Reshaping a nanobody against a bacterial DNA-binding domain

The surface this nanobody covers is a patch of helices and loops, where hydrophobic side chains lie alongside acidic ones. It belongs to a Terrabacteria protein containing a methylated-DNA-[protein]-cysteine S-methyltransferase DNA-binding domain, and the sequence shown may be just one domain. Every structure and outcome here comes from computation, with no assay behind it.

Target sequence: MNGTFHSVYEIVARIPEGKVATYGQIAQMLGKPRGARLVGWAMRAAPEHLDLPCHRVINRLGEMAPDYVFGGAHIQRALLEGEGVTFDRHGRVNMERHRWIG

Starting nanobody: QVQLVESGGGLVQAGDSLRVSCAGSGFTSNVPITGWFRQAPGKEREFVASIRRNGSTGYADSVRGRFTISRDNAESMMYLQMNSLKPEDTAVYYCAAILSFRDSSGQLRVRRYWGQGTQVTVSS

Structure prediction before any mutation:
Amino acid sequence: MNGTFHSVYEIVARIPEGKVATYGQIAQMLGKPRGARLVGWAMRAAPEHLDLPCHRVINRLGEMAPDYVFGGAHIQRALLEGEGVTFDRHGRVNMERHRWIG
Amino acid sequence: QVQLVESGGGLVQAGDSLRVSCAGSGFTSNVPITGWFRQAPGKEREFVASIRRNGSTGYADSVRGRFTISRDNAESMMYLQMNSLKPEDTAVYYCAAILSFRDSSGQLRVRRYWGQGTQVTVSS
Repeated sequence: MNGTFHSVYEIVARIPEGKVATYGQIAQMLGKPRGARLVGWAMRAAPEHLDLPCHRVINRLGEMAPDYVFGGAHIQRALLEGEGVTFDRHGRVNMERHRWIG
Repeated sequence: QVQLVESGGGLVQAGDSLRVSCAGSGFTSNVPITGWFRQAPGKEREFVASIRRNGSTGYADSVRGRFTISRDNAESMMYLQMNSLKPEDTAVYYCAAILSFRDSSGQLRVRRYWGQGTQVTVSS
């Protein structure tokens, strides 16, 4: 198992219901402030059996992943809305309200 | 235990319509987010359509305007009506569901479920 990927999954698992984290934020928490791309690769490799809240990970602008597993951006948004996450008129998460302070 | 069983696939001609069905069991109190995916030979499984808990729908661009997803919650059934079928629509069609539940520690978990698939073949 890739030890860095495991560390990404540990952080993602801690993102609370109703909150979101960015790829860059997770990378910074790993001590890898330029590692947002690595976090993206780890998320794509996430085993389904871990039941990780991958839907709570978004880009720095608060945008959904267009290739989010299981139906893309519309599914990710629906999962977040079910947790009480709100969006602006451009479809971006209200980051002031919902960003996880880690 | 959640189970999903697809039916209604078959061989049709280009331009025909076909309806595939998905019977769900093991859902207790929650209406899941459900959808259809498909996988053509040699390709990755791709999103086709979804229907959310509130009844709103989403479609892949390649099927928008031709396919309609619907759900009958009383019967635990989901349907995909496929009109104006093209040879490119040939694939195994999979029913899928996403359920939220609270684990024993009170944390909200999201779990994905897949059916076995039903073959749809569209000849030219």

Residues are numbered sequentially along each chain, not by an antibody scheme. Each step makes substitutions in the parent, the best design so far, and is compared with it.

Problem. The binder's R52, in CDR2, rests against the target's helical A78. Would dropping R52L from the panel mean missing a better predicted binder?

Solution. Yes, keep it; it is predicted to bind better and becomes the parent. L52 lies against both I75 and A78 of the target, nonpolar residues that probably suit leucine better than a charged arginine. Elsewhere, the binder's S50 gains a hydrogen bond to the target's F70 backbone, and its R111 and R112 settle against the target's D51 and V69, respectively.

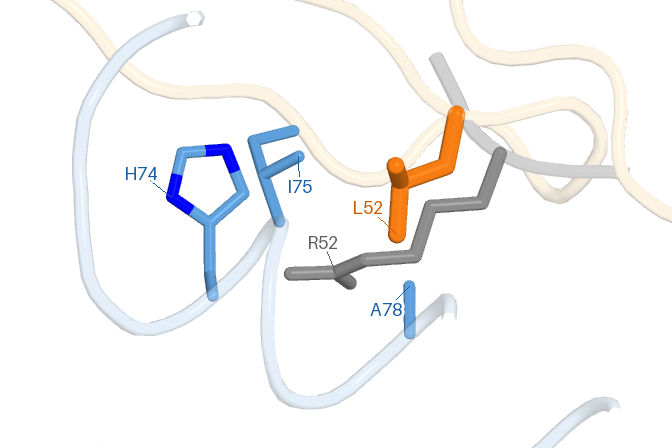
R52L, with the old side chain in gray, the new one in orange and the target's H74, I75 and A78 in blue. In every panel, a dashed line is a polar contact in that particular model; the description keeps to bonds found in a majority of the models.

Problem. The binder's L52 now contacts the target's I75 and A78. Tell me whether L52I leaves predicted binding better or worse than the parent's.

Solution. Neither; it looks about equal, and leucine stays. I52 only grazes those residues, while the binder's R112 gains a salt bridge to the target's E48. Nonpolar character may matter more at position 52 than an exact fit.

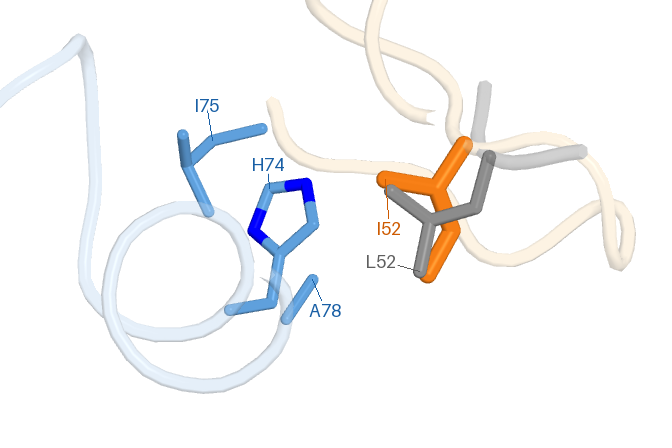
L52I beside the target's H74, I75 and A78.

Problem. In the binder's CDR3, L108 lies against the target's E17 and E83 and makes a backbone hydrogen bond to its R56, while R109 hydrogen-bonds to the target's L50 backbone. Is predicted binding impaired by L108F with R109T?

Solution. Yes, severely, and the pair is discarded. The model finds no reliable placement for the binder. A bulky ring or the loss of arginine's reach could be responsible, but this step cannot separate them.

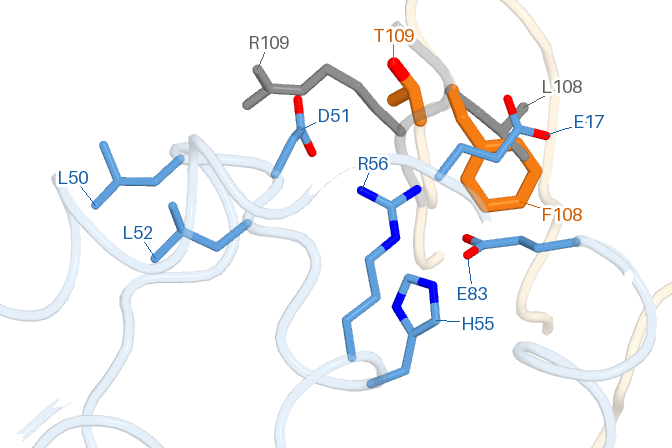
L108F and R109T, with target residues including E17, L50, R56 and E83.

Problem. The binder's R112, in CDR3, leans on the target's loop residues V69 and F70. Would leaving out R112P cost us a better predicted binder?

Solution. No, drop it; predicted binding falls sharply. P112 merely brushes the target's E48, and the binder's F47 and S50 also lose their hold on the target's F70. Proline lacks arginine's length and constrains the backbone, which probably unsettles the packing around that ring.

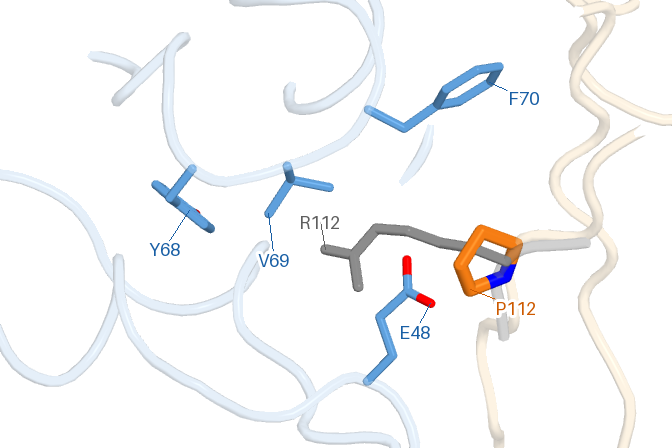
R112P near the target's E48, Y68, V69 and F70.

Problem. The binder's L108 sits against the target's E17 and E83, its backbone bonded to R56. Does L108M make the modelled binding better or worse?

Solution. Much worse, so leucine remains. No dependable bound arrangement emerges. Methionine is usually a mild replacement for leucine, and the parent's contacts do not explain so large a loss.

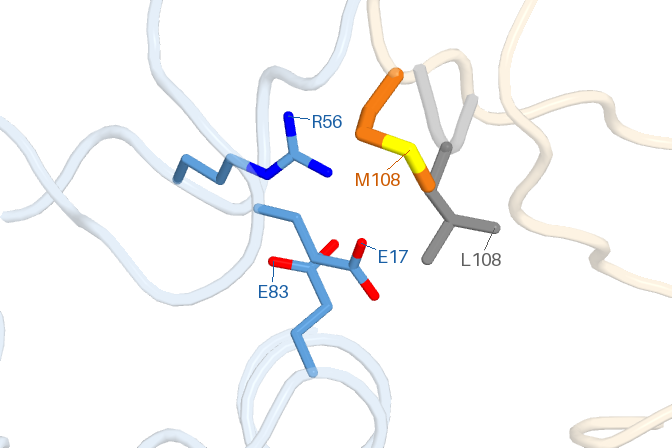
L108M with the target's E17, R56 and E83.

Problem. The binder's V110, in CDR3, nestles against the target's helical H55 and L79. Does V110A impair predicted binding?

Solution. Yes, greatly, and it is rejected. The binder can no longer be placed with confidence. Alanine is probably too small to fill the space by those residues, which suggests that valine helps anchor the loop.

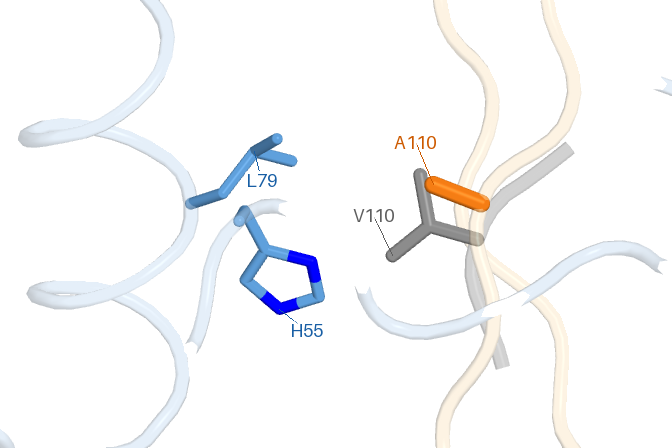
V110A beside the target's H55 and L79.

Problem. The target's E17 and E83, which the binder's L108 touches, are both acidic. If we pass over L108R, do we miss a better predicted binder?

Solution. No, it is predicted to bind about the same, and the parent stands. R108 keeps contact with both glutamates and forms a salt bridge with E17, but the binder's S50 loses its hydrogen bond to the target's F70. The gain and loss may offset each other.

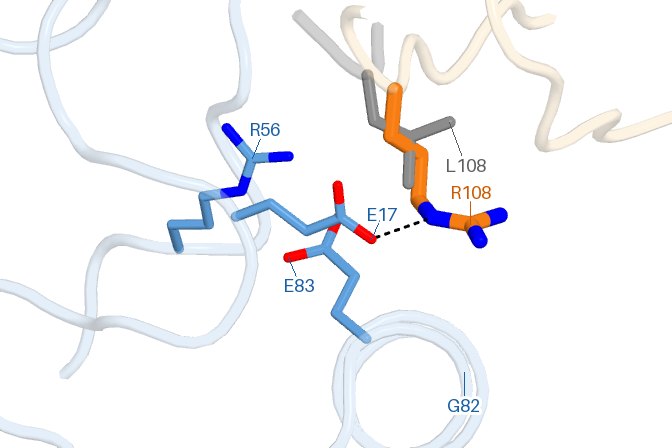
L108R among the target's E17, R56, G82 and E83.

Problem. The binder's L108 contacts the target's E17, E83 and R56, and its R112 contacts V69 and F70. Is L108F with R112K predicted to bind better or worse than the parent?

Solution. Worse, and neither is kept. The binder shifts: F108 lies against the target's R14, I15 and P16 and forms a backbone-to-backbone hydrogen bond with A13, while K112 retains F70 but not V69. The binder's framework F37 and F47 pick up the target's I75, and F47 also its H74, but F47, S50 and A96 let go of F70. The new contacts apparently do not make up for the old, and either substitution could drive the shift.

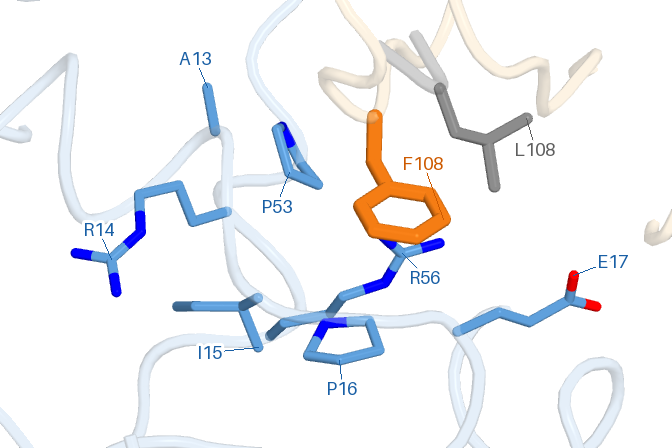
L108F, with the old binder laid onto the new pose, near target residues including A13, R14, I15 and P16.

Problem. The binder's R109 hydrogen-bonds to the target's L50 backbone, and its CDR3 neighbor R111 lies against the target's D51 in a salt bridge. Is modelled binding impaired by R109D with R111Y?

Solution. Yes, badly, and the pair is set aside. No trustworthy complex is predicted. Removing two positive charges and adding a negative one probably clashes with this acidic stretch of the target, though the share of each substitution is unknown.

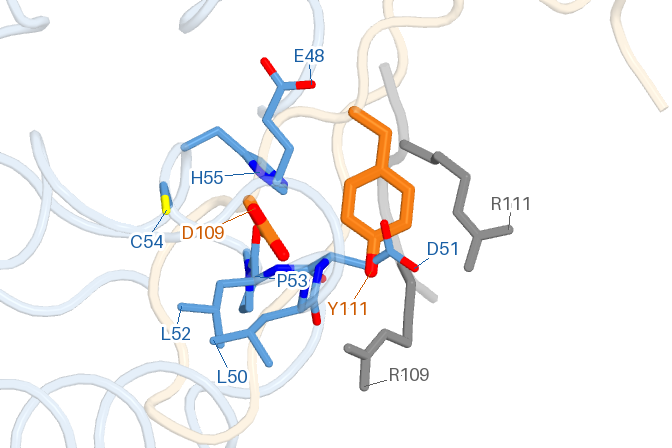
R109D and R111Y, laid onto the earlier design's pose, near target residues including E48, L50 and D51.

Problem. The binder's L99, in CDR3, has no consistent contact with the target. Would skipping L99A mean overlooking a better predicted binder?

Solution. Yes; predicted binding improves, and this becomes the parent. A99 makes no consistent contact either, but the binder's I33 now reaches the target's F70, and its R112 forms a salt bridge with the target's E48. The effect seems indirect, perhaps because a smaller side chain lets CDR3 settle differently.

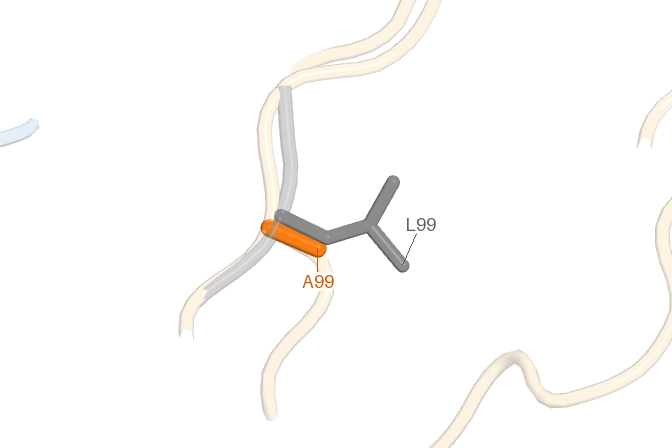
L99A, with no target residue close enough to be drawn.

Problem. The binder's I33, in CDR1, touches the target's F70, I75 and L79, while its S100, in CDR3, makes no lasting contact. Tell me whether I33V with S100R helps or hurts predicted binding.

Solution. It helps, and both carry forward in the new parent. V33 keeps F70 and I75 but gives up L79, and R100 just grazes the target's G82. A smaller hydrophobic residue might fit more easily, or added positive charge might suit the acidic surface. The contacts offer no clear explanation, and neither substitution can take the credit alone.

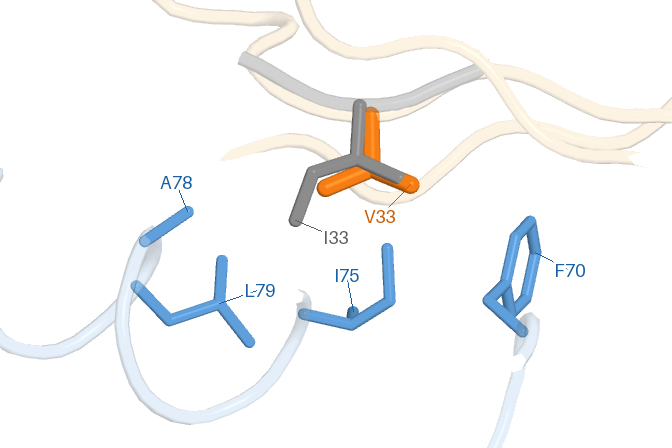
I33V with the target's F70, I75, A78 and L79.

Problem. The binder's L108 still contacts the target's E17, E83 and R56, while R109 now only skims its D51. Does predicted binding suffer from L108F with R109K?

Solution. Yes, it declines, and the parent stays. F108 keeps E17 and the backbone bond to R56 but loses E83, and K109 has no stable contact. The ring may fit poorly between the glutamates, although this pair alone cannot establish that.

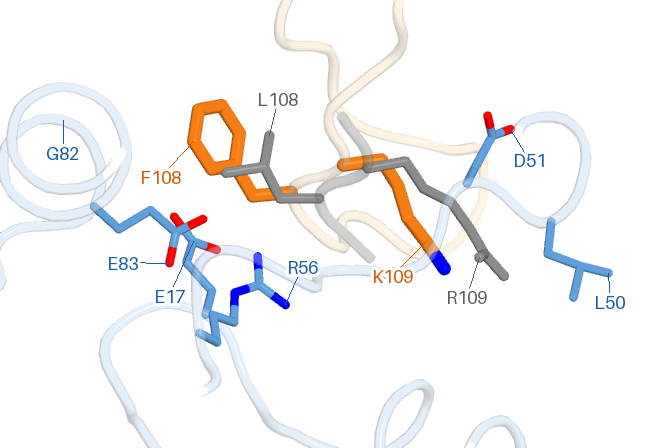
L108F and R109K, with target residues including E17, D51, R56 and E83.

Problem. In the binder's CDR2, S50 hydrogen-bonds to the target's F70 backbone and T57 lightly touches its H74. Would omitting S50P with T57I lose us a better predicted binder?

Solution. No, drop the pair; predicted binding is far weaker. P50 rests on the target's I75, I57 still only brushes H74, and the binder's R112 loses the target's V69. Proline cannot donate serine's hydrogen bond and may distort the strand, making it the likelier cause, though it is not tested alone.

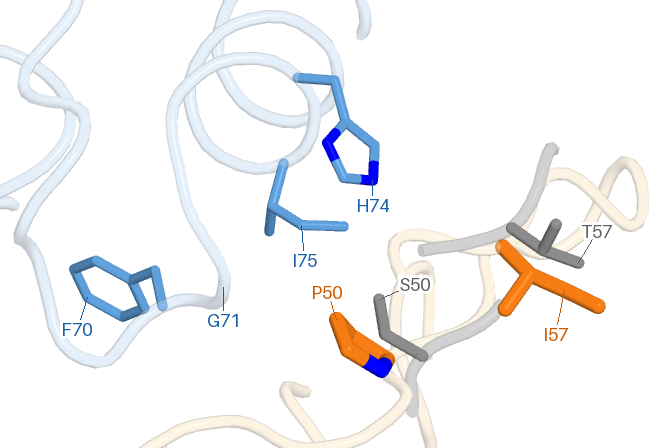
S50P and T57I near the target's F70, G71, H74 and I75.

Problem. The binder's S105, in CDR3, makes no regular contact with the target. Does S105N leave predicted binding better or worse?

Solution. Neither; it is about level, and serine stays. N105 also stays clear of the target, so exchanging one small polar residue for another probably changes little.

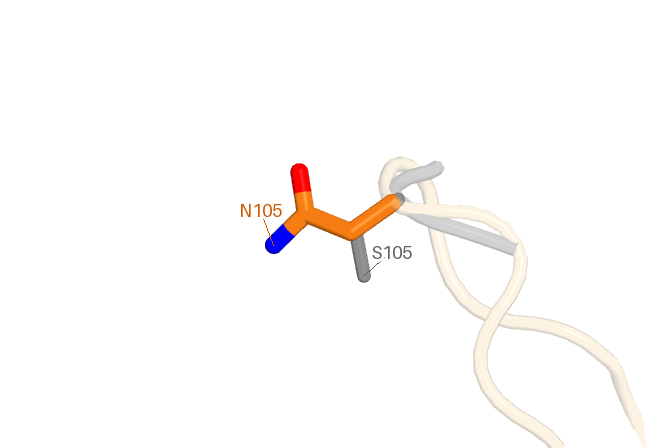
S105N, with no target residue near enough to be shown.

Problem. The binder's R111 rests on the target's loop residue D51 and forms a salt bridge with it. Is predicted binding impaired by R111N?

Solution. Yes, so arginine is retained. N111 still touches D51 but, being neutral, cannot form the salt bridge, and the binder's L108 loses its backbone bond to the target's R56. The charge pair probably helps hold this stretch of CDR3 in place.

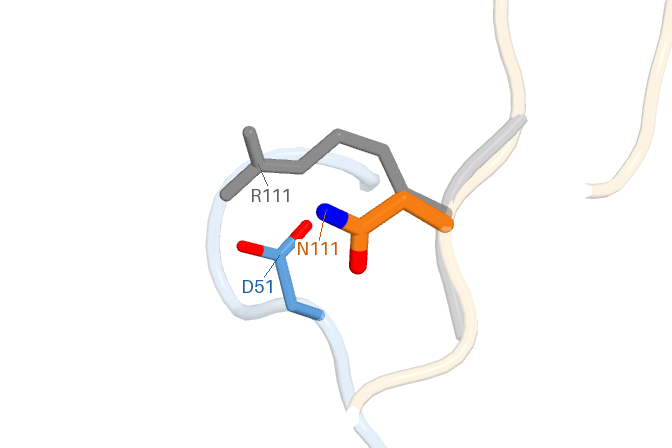
R111N beside the target's D51.

Problem. The binder's R109 makes only glancing contact with the target's D51. Would dropping R109K mean missing a better predicted binder?

Solution. No, predicted binding is about the same, and the parent is unchanged. K109 keeps both the positive charge and the light touch on D51. Since R109K alone is tolerated, the decline when it accompanies L108F in this same parent points to the phenylalanine.

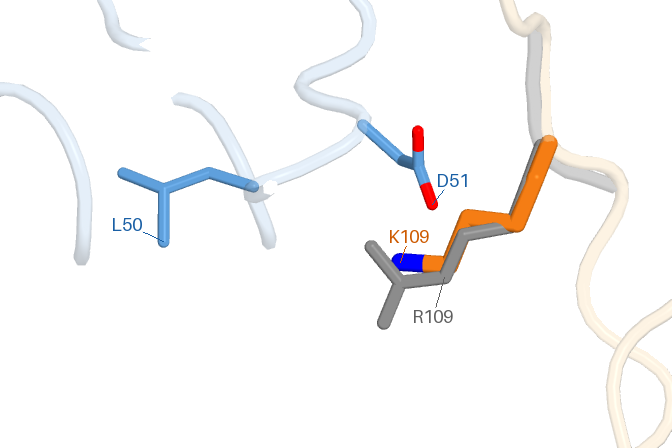
R109K near the target's L50 and D51.

The best design overall carries I33V, R52L, L99A and S100R. It is predicted to bind far better than the starting nanobody, and its interface is modelled with confidence.

Final nanobody: QVQLVESGGGLVQAGDSLRVSCAGSGFTSNVPVTGWFRQAPGKEREFVASILRNGSTGYADSVRGRFTISRDNAESMMYLQMNSLKPEDTAVYYCAAIARFRDSSGQLRVRRYWGQGTQVTVSS

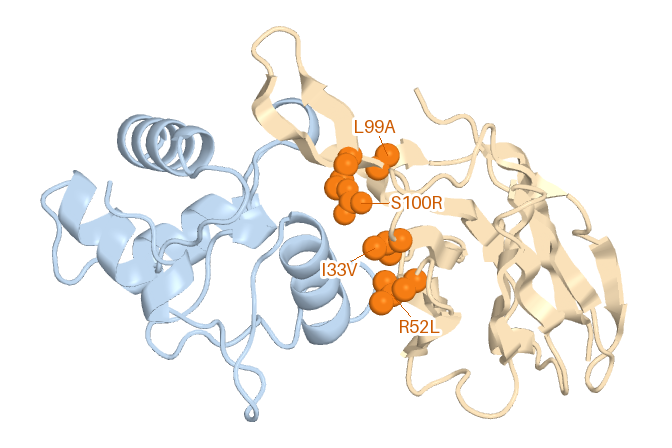
The whole final complex, with the target in pale blue, the binder in pale orange and the side chains that differ from the start as orange spheres.

The predictions favor a binder that surrounds the target's F70 with nonpolar side chains, here V33, F37, F47, A96 and I98, and offers its backbone a hydrogen bond from S50. They favor leucine or isoleucine at binder position 52, facing the target's I75 and A78, and valine over alanine at 110, against its H55. Alanine is preferred to leucine at binder position 99, away from the contact surface, while V33 and R100 are supported only as a pair.

The target's acidic residues are met by binder arginines: R102 pairs with E17, R111 with D51, and R112 with E48 while also covering V69 and F70. Binder position 108, by the target's E17 and E83, accepts leucine or arginine, and 109 accepts arginine or lysine. The predictions argue against methionine or phenylalanine at 108, proline at 112, the S50P and T57I pair, and removing the positive charge that faces the target's D51.